The target is methylglyoxal synthase.

Target sequence: MAVKSVALVAHDNKKKELVDWVADNRTRFAPLKLYATGTTGRLLRDNLERNDIHCLLSGPLGGDQQIGAKIAEGEIDLLVFFWDPLEPQPHDPDIKALLRIAALWNIPVACNRATAEFILTSAYMTDDRHQPKKPDFSDYTGRSVSA

Starting binder sequence: SSPLEELARILRPYGYDEEVRRILENGEEIDPALFRGEAGSQIAMLLLALRNIRREKGYDAFAERLRRFAAVFRAIVSEFSPEELRSSVVERSQ

All structures and binding outcomes here are computed predictions, and none has been measured.

## Trial 1

What happens with aspartate in place of the binder's Glu38, histidine in place of Gln42 and methionine in place of Arg68? On the target, Glu38 touches Lys96 and Ala97, Gln42 touches Ala97 and Arg100, and Arg68 grazes Phe137.

Predicted affinity falls, so the starting design remains the reference. Asp38 forms a salt bridge with the target's Lys96 but leaves Ala97, His42 hydrogen-bonds to Arg100, and Met68 meets Trp105 and Phe137. These added contacts do not explain the loss.

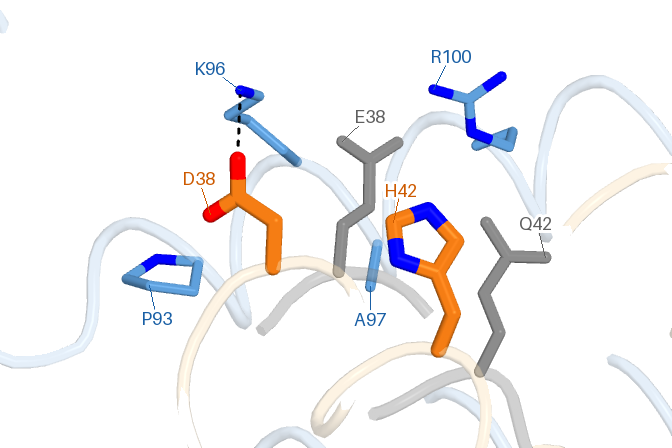
Histidine replaces Gln42 and aspartate replaces Glu38, with old side chains gray, new ones orange, and target Pro93, Lys96, Ala97 and Arg100 blue. Dashes in these pictures mark polar contacts in a single prediction; the description keeps to bonds found in a majority of the models.

## Trial 2

How does the binder fare with glutamate in place of Arg9, methionine in place of Gln42 and tryptophan in place of Phe69? Arg9 has no steady contact, Gln42 lies against the target's Ala97 and Arg100, and Phe69 against its Ala72 and Trp105.

Predicted affinity holds about level, and the reference stays. Glu9 makes no lasting contact, Met42 keeps the same partners, and the larger Trp69 also reaches the target's Phe137.

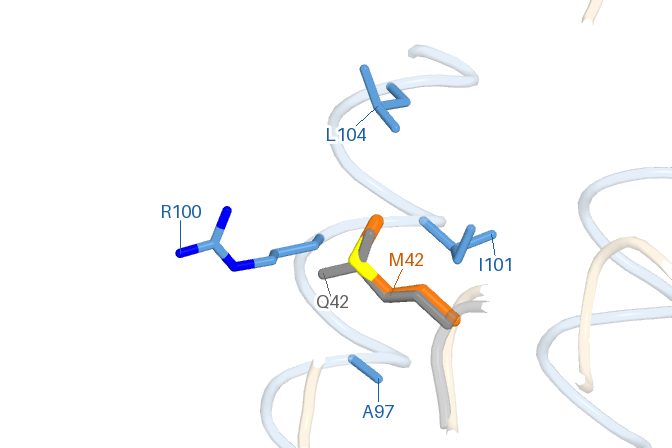
Methionine replaces Gln42 near target Ala97 and Arg100.

## Trial 3

What about phenylalanine in place of Pro32, tryptophan in place of Phe69 and proline in place of Ala71? These binder residues touch, respectively, the target's Gly62, its Ala72 and Trp105, and its Phe137.

There is little predicted change. On the target, Phe32 adds Gln65, Trp69 adds Phe137 and Pro71 adds Tyr140. Proline can strain a helix, which might offset the extra packing.

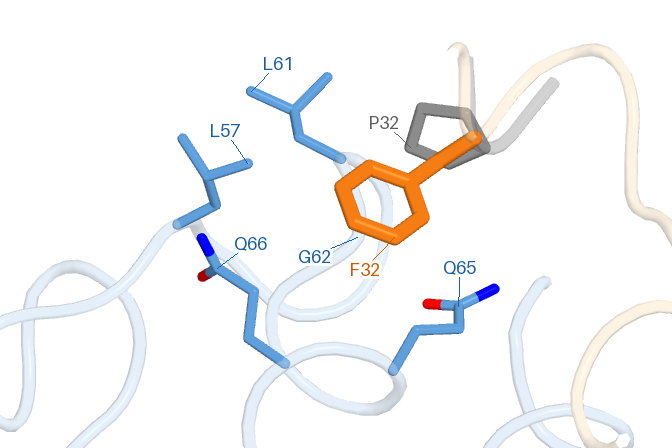
Phenylalanine replaces Pro32 near target Gly62 and Gln65.

## Trial 4

What follows from arginine in place of Gln42, glutamate in place of Ala44 and arginine in place of Lys57? Gln42 meets the target's Ala97 and Arg100, Ala44 its Gln65, and Lys57 forms a salt bridge with its Glu75.

Predicted binding is essentially unchanged. Arg42 reaches the target's Ile101 but brings positive charge near Arg100, effects that may cancel. Glu44 keeps its partner, while Arg57 loses the bridge.

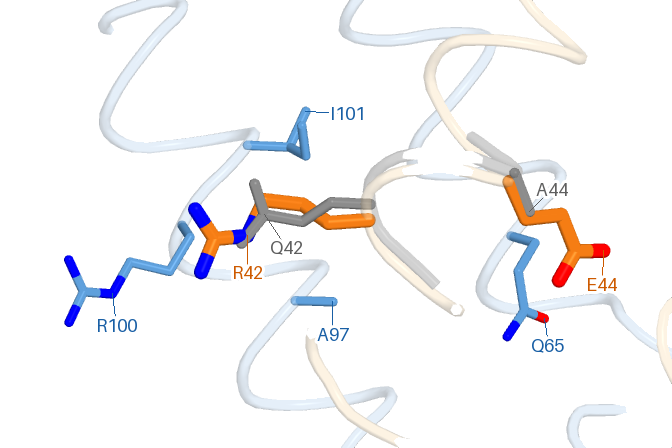
Arginine replaces Gln42 and glutamate replaces Ala44 near target Arg100 and Gln65.

## Trial 5

Now consider phenylalanine in place of Gln42, arginine in place of Asn52 and methionine in place of Glu79. Gln42 touches the target's Ala97 and Arg100, Asn52 hydrogen-bonds to its Glu73, and Glu79 pairs with its Arg100. Which way does the prediction go?

The result is a predicted loss. Arg52 bridges to the target's Glu73 but nears the like-charged Lys70, and Met79 cannot form a salt bridge. Phe42 shifts onto the target's Ile101 as the binder's Leu46 loses it, suggesting crowding.

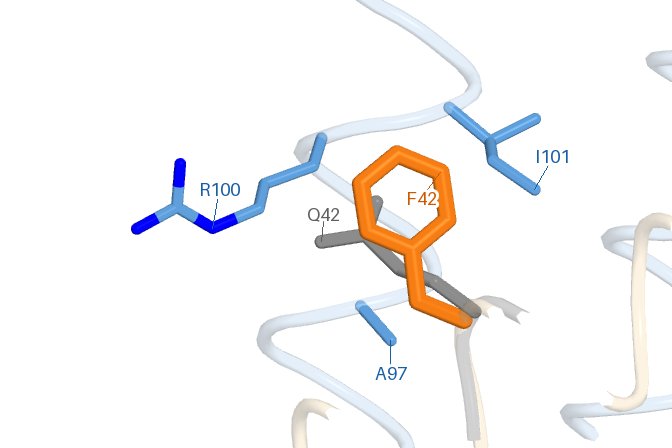
Phenylalanine replaces Gln42 near target Ala97, Arg100 and Ile101.

## Trial 6

What comes of alanine in place of Phe35, arginine in place of Glu38 and methionine in place of Leu48? On the target, Phe35 brushes Gln65, Glu38 touches Lys96 and Ala97, and Leu48 rests on Gln66 and Ala69.

Predicted affinity falls sharply. Ala35 and Met48 both engage the target's Gln65, but Arg38 retreats to Pro93. The target's positive Lys96 and Arg100 plausibly repel it.

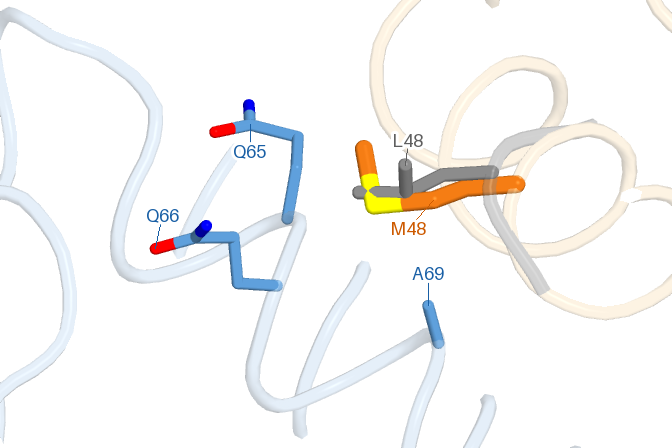
Methionine replaces Leu48 near target Gln65, Gln66 and Ala69.

## Trial 7

How about arginine in place of Ser41, alanine in place of Phe69 and tryptophan in place of Glu79? Ser41 hydrogen-bonds to the target's Asp94, Phe69 covers its Ala72 and Trp105, and Glu79 bridges to its Arg100.

A predicted loss follows. Arg41 trades its hydrogen bond for a salt bridge with the target's Asp64, and Trp79 trades its bridge for packing and a hydrogen bond to Tyr140. Ala69 loses contact, probably leaving nonpolar surface uncovered.

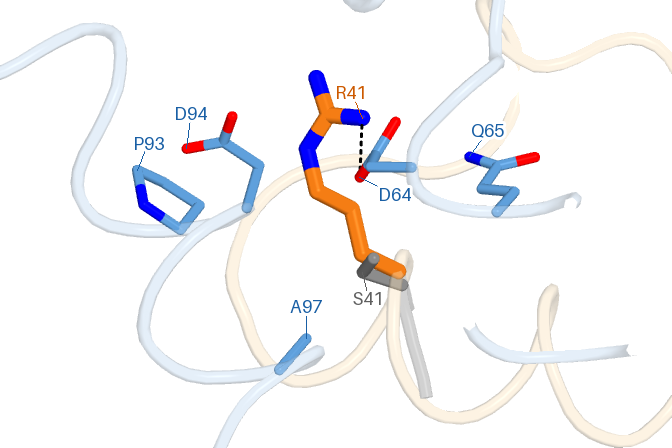
Arginine replaces Ser41 near target Asp64, Pro93 and Asp94.

## Trial 8

What happens with aspartate in place of Glu38, leucine in place of Met45 and arginine in place of Lys57? On the target, Glu38 meets Lys96 and Ala97, Met45 nestles among Gln65, Gly68, Ala97 and Leu98, and Lys57 pairs with Glu75.

The predicted loss is large. Arg57 keeps its bridge, and Asp38 pairs with the target's Lys96 but leaves Ala97. Leu45 gains the target's Ile101 while losing Gln65 and Leu98, so a branched chain may fit less well between these helices.

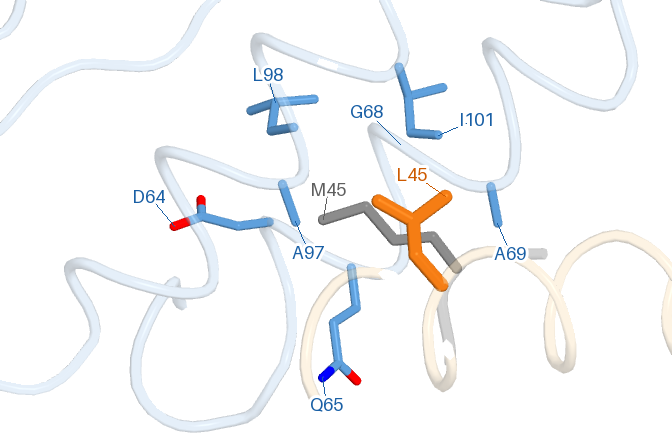
Leucine replaces Met45 near target Gln65, Gly68, Ala97, Leu98 and Ile101.

## Trial 9

Suppose the binder has aspartate in place of both Gly37 and Glu38, and isoleucine in place of Arg68. Gly37 skims the target's Pro93, Glu38 touches its Lys96 and Ala97, and Arg68 grazes its Phe137. What changes?

Predicted affinity drops steeply. Ile68 settles on the target's Phe137, but both aspartates make only glancing contact. Asp38 may be too short, and replacing glycine may constrain the binder's loop.

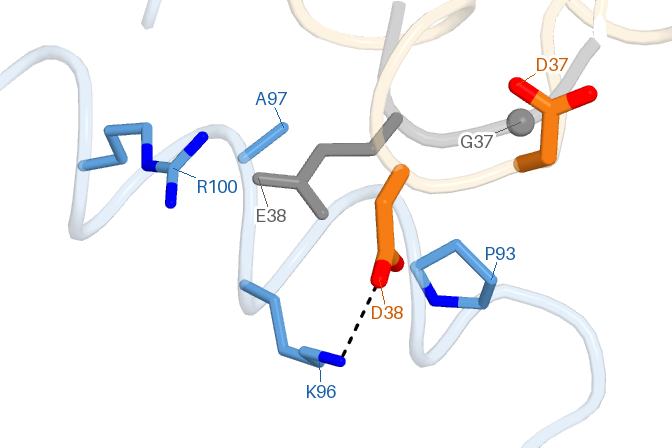
Aspartates replace Gly37 and Glu38 near target Pro93, Lys96 and Ala97.

## Trial 10

What about alanine in place of Leu46, lysine in place of Leu48 and tyrosine in place of Phe80? On the target, Leu46 lies against Ile101 and Trp105, Leu48 against Gln66 and Ala69, and Phe80 just reaches Arg100.

This brings a large predicted loss. Ala46 loses both hydrophobic partners, and Lys48 puts a charge beside the target's Ala69; either could be costly. Tyr80 stays peripheral.

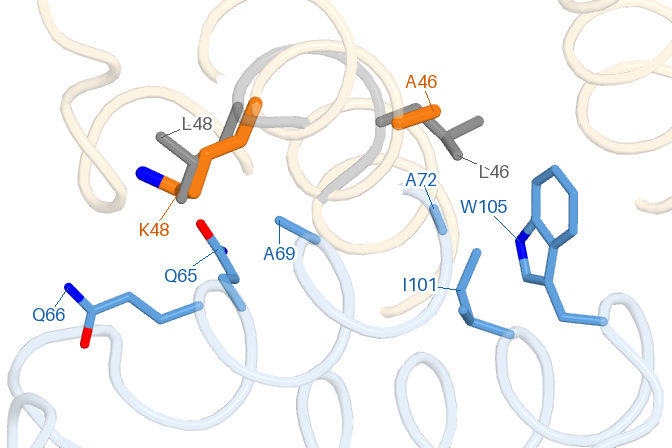
Alanine replaces Leu46 and lysine replaces Leu48 near target Ile101, Trp105, Gln66 and Ala69.

## Trial 11

What results from tyrosine in place of both Pro32 and Phe69, with arginine in place of Asn52? Pro32 touches the target's Gly62, Phe69 its Ala72 and Trp105, and Asn52 hydrogen-bonds to its Glu73.

Predicted binding weakens greatly. Tyr32 spreads over the target's Leu57, Leu61, Gly62 and Gln65, and Tyr69 hydrogen-bonds to its Ala72 backbone. However, Arg52 leaves the target's Glu73 and lies near Lys70, and the binder's Leu46 and Leu48 each lose a partner, hinting at a displaced helix.

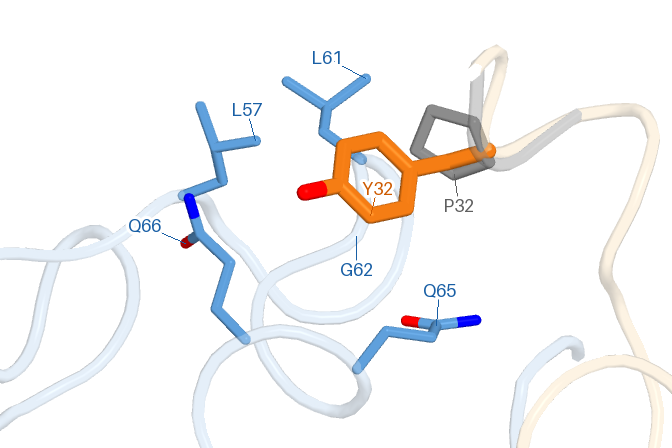
Tyrosine replaces Pro32 near target Leu57, Leu61, Gly62 and Gln65.

## Trial 12

How does the binder respond to glycine in place of Ala44, glutamine in place of Glu56 and isoleucine in place of Phe69? Ala44 touches the target's Gln65, Glu56 sits near its like-charged Glu73, and Phe69 covers its Ala72 and Trp105.

Predicted affinity falls. Gln56 removes the like-charge pairing, but Gly44 loses contact and Ile69 keeps only the target's Trp105. Reduced packing may outweigh the relief.

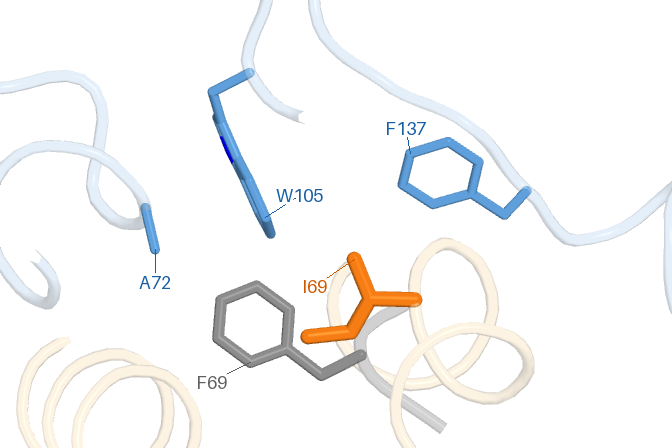
Isoleucine replaces Phe69 near target Ala72, Trp105 and Phe137.

## Trial 13

And with aspartate in place of Glu38, glutamate in place of Ala44 and glutamine in place of Glu56? On the target, Glu38 meets Lys96 and Ala97, Ala44 meets Gln65, and Glu56 neighbors Glu73.

There is a large predicted loss. Glu44 keeps its partner, Gln56 only brushes the target's Glu73, and Asp38 retains just Lys96. Every trial with Asp38 has lost ground, casting suspicion on the shorter chain, though none isolates it.

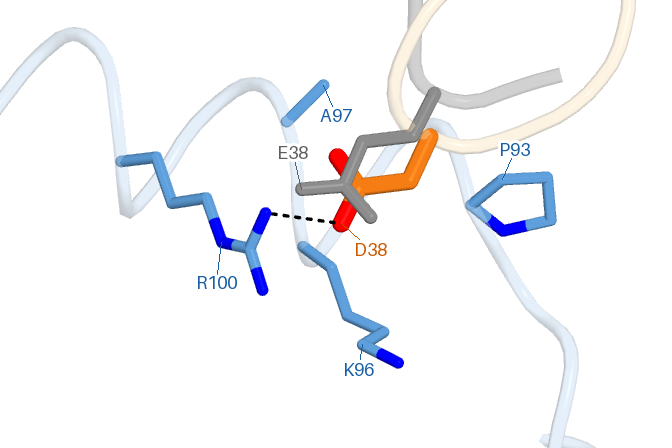
Aspartate replaces Glu38 near target Lys96, Ala97 and Arg100.

## Trial 14

What comes of methionine in place of Gln42, glycine in place of Ala75 and isoleucine in place of Val89? Gln42 touches the target's Ala97 and Arg100, Ala75 its Tyr140, and Val89 has no steady contact.

Predicted affinity rises, and this design becomes the reference, with all three substitutions carried forward. Met42 keeps both partners, Gly75 makes only faint contact, Ile89 stays clear, and the binder's Glu38 now reaches the target's Arg100. Trial 2 also had Met42 and that contact without a gain, so the cause remains unclear.

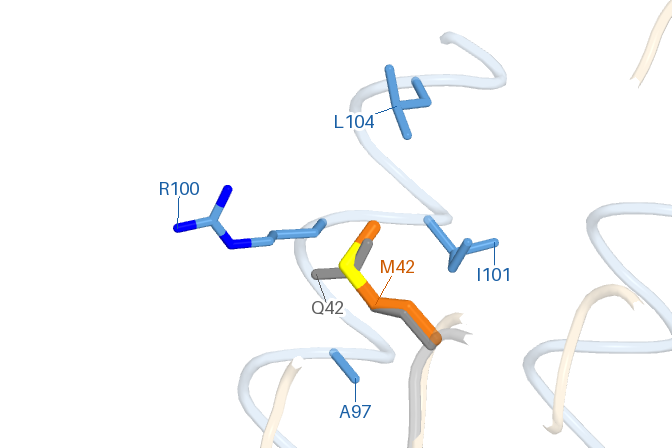
Methionine replaces Gln42 near target Ala97, Arg100 and Ile101.

## Trial 15

What happens with phenylalanine in place of Pro32, glutamine in place of Arg68 and tryptophan in place of Phe69? On the target, Pro32 touches Gly62, Arg68 grazes Pro135 and Phe137, and Phe69 covers Ala72 and Trp105.

A predicted gain makes this the reference, and all three substitutions stay. Phe32 spans the target's Leu57, Gly62, Gln65 and Gln66, Trp69 adds Phe137, and Gln68 remains marginal. Broader aromatic packing may help, but the same two rings gave no gain in trial 3, so context seems to matter.

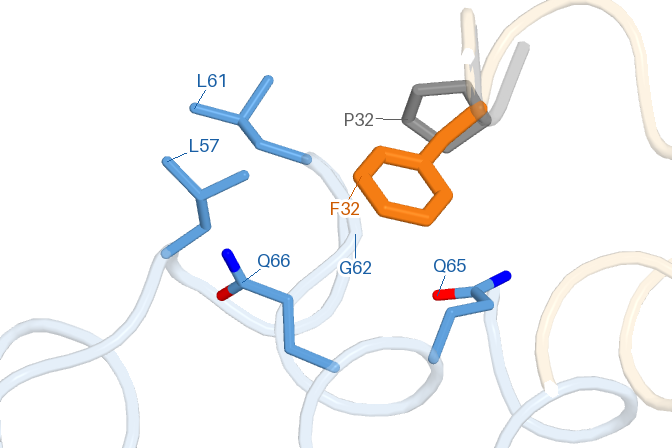
Phenylalanine replaces Pro32 near target Leu57, Gly62, Gln65 and Gln66.

## Trial 16

What about leucine in place of Gly37, phenylalanine in place of Leu48 and arginine in place of Glu79? Gly37 skims the target's Pro93 and Asp94, Leu48 rests on its Gln66 and Ala69, and Glu79 pairs with its Arg100.

Predicted affinity falls a long way. Leu37 hardly engages, and Phe48 finds no new partners. Arg79 gives up the salt bridge and moves to the target's Tyr140, plausibly repelled by Arg100.

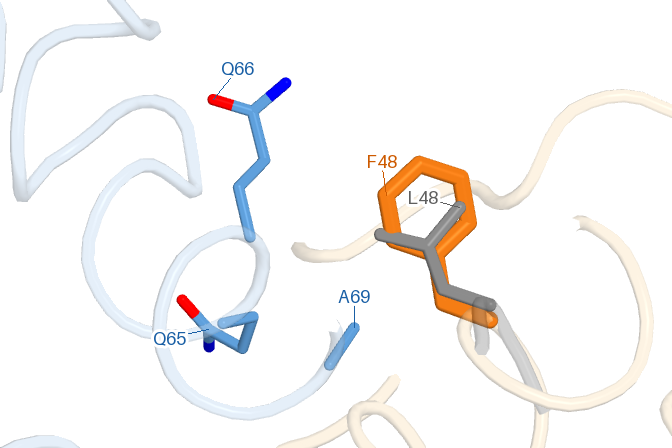
Phenylalanine replaces Leu48 near target Gln66 and Ala69.

## Trial 17

What follows from tyrosine in place of Phe32, phenylalanine in place of Met42 and alanine in place of Gly75? Phe32 spans the target's Leu57, Gly62, Gln65 and Gln66, Met42 touches its Ala97 and Arg100, and Gly75 has no steady partner.

The outcome is a predicted loss. Tyr32 loses the target's Leu57 and Gln66, and Ala75 makes no lasting contact. As in trial 5, Phe42 takes the target's Ile101 while the binder's Leu46 loses it, again suggesting crowding.

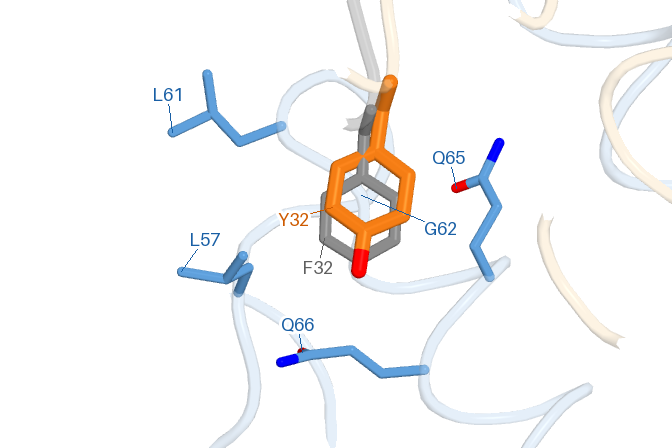
Tyrosine replaces Phe32 near target Leu57, Gly62, Gln65 and Gln66.

## Trial 18

How does the binder fare with tyrosine in place of Leu48, lysine in place of Ala49 and serine in place of Arg74? On the target, Leu48 touches Gln66 and Ala69, Ala49 touches Ala69 and Glu73, and Arg74 grazes Thr141.

The predicted loss is large, and the binder's placement is too uncertain to assign contacts. Two bigger side chains may simply not fit against this target helix.

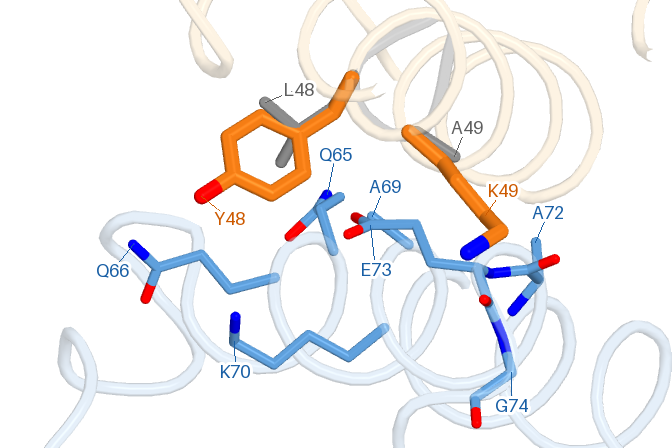
Tyrosine replaces Leu48 and lysine replaces Ala49 near target Gln66, Ala69 and Glu73, with the variant laid onto the reference's pose.

## What the predictions favor

The best design comes from trial 15, with a confidently modelled interface and a large predicted gain over the start. It carries Phe32, Met42, Gln68, Trp69, Gly75 and Ile89.

Final binder sequence: SSPLEELARILRPYGYDEEVRRILENGEEIDFALFRGEAGSMIAMLLLALRNIRREKGYDAFAERLRQWAAVFRGIVSEFSPEELRSSIVERSQ

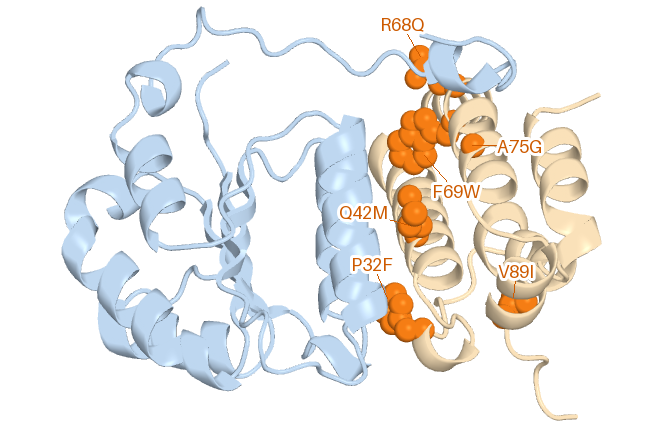
The final complex shows the target in pale blue, the binder in pale orange and the substituted side chains as orange spheres.

Because substitutions always come in groups, each preference is an inference. The predictions favor a nonpolar center on the binder's third helix: Met45 among the target's Gln65, Gly68, Ala97, Leu98 and Ile101, Leu46 on its Ile101 and Trp105, and Leu48 and a small Ala49 against its Ala69. Flexible Met42 fits alongside. Aromatic rings flank this center, with Phe32 by the target's Leu57 and Gly62, and Trp69 on its Ala72, Trp105 and Phe137.

Around the edge, the predictions favor long acidic side chains at binder positions 38 and 79, facing the target's Arg100, and small hydrogen-bonding ones at 41 and 52, facing its Asp94 and Glu73. They argue against replacing the binder's Gly37, Glu38 or Leu48, shrinking position 46 or 69, and placing tyrosine at 32, phenylalanine at 42, or arginine at 52 or 79.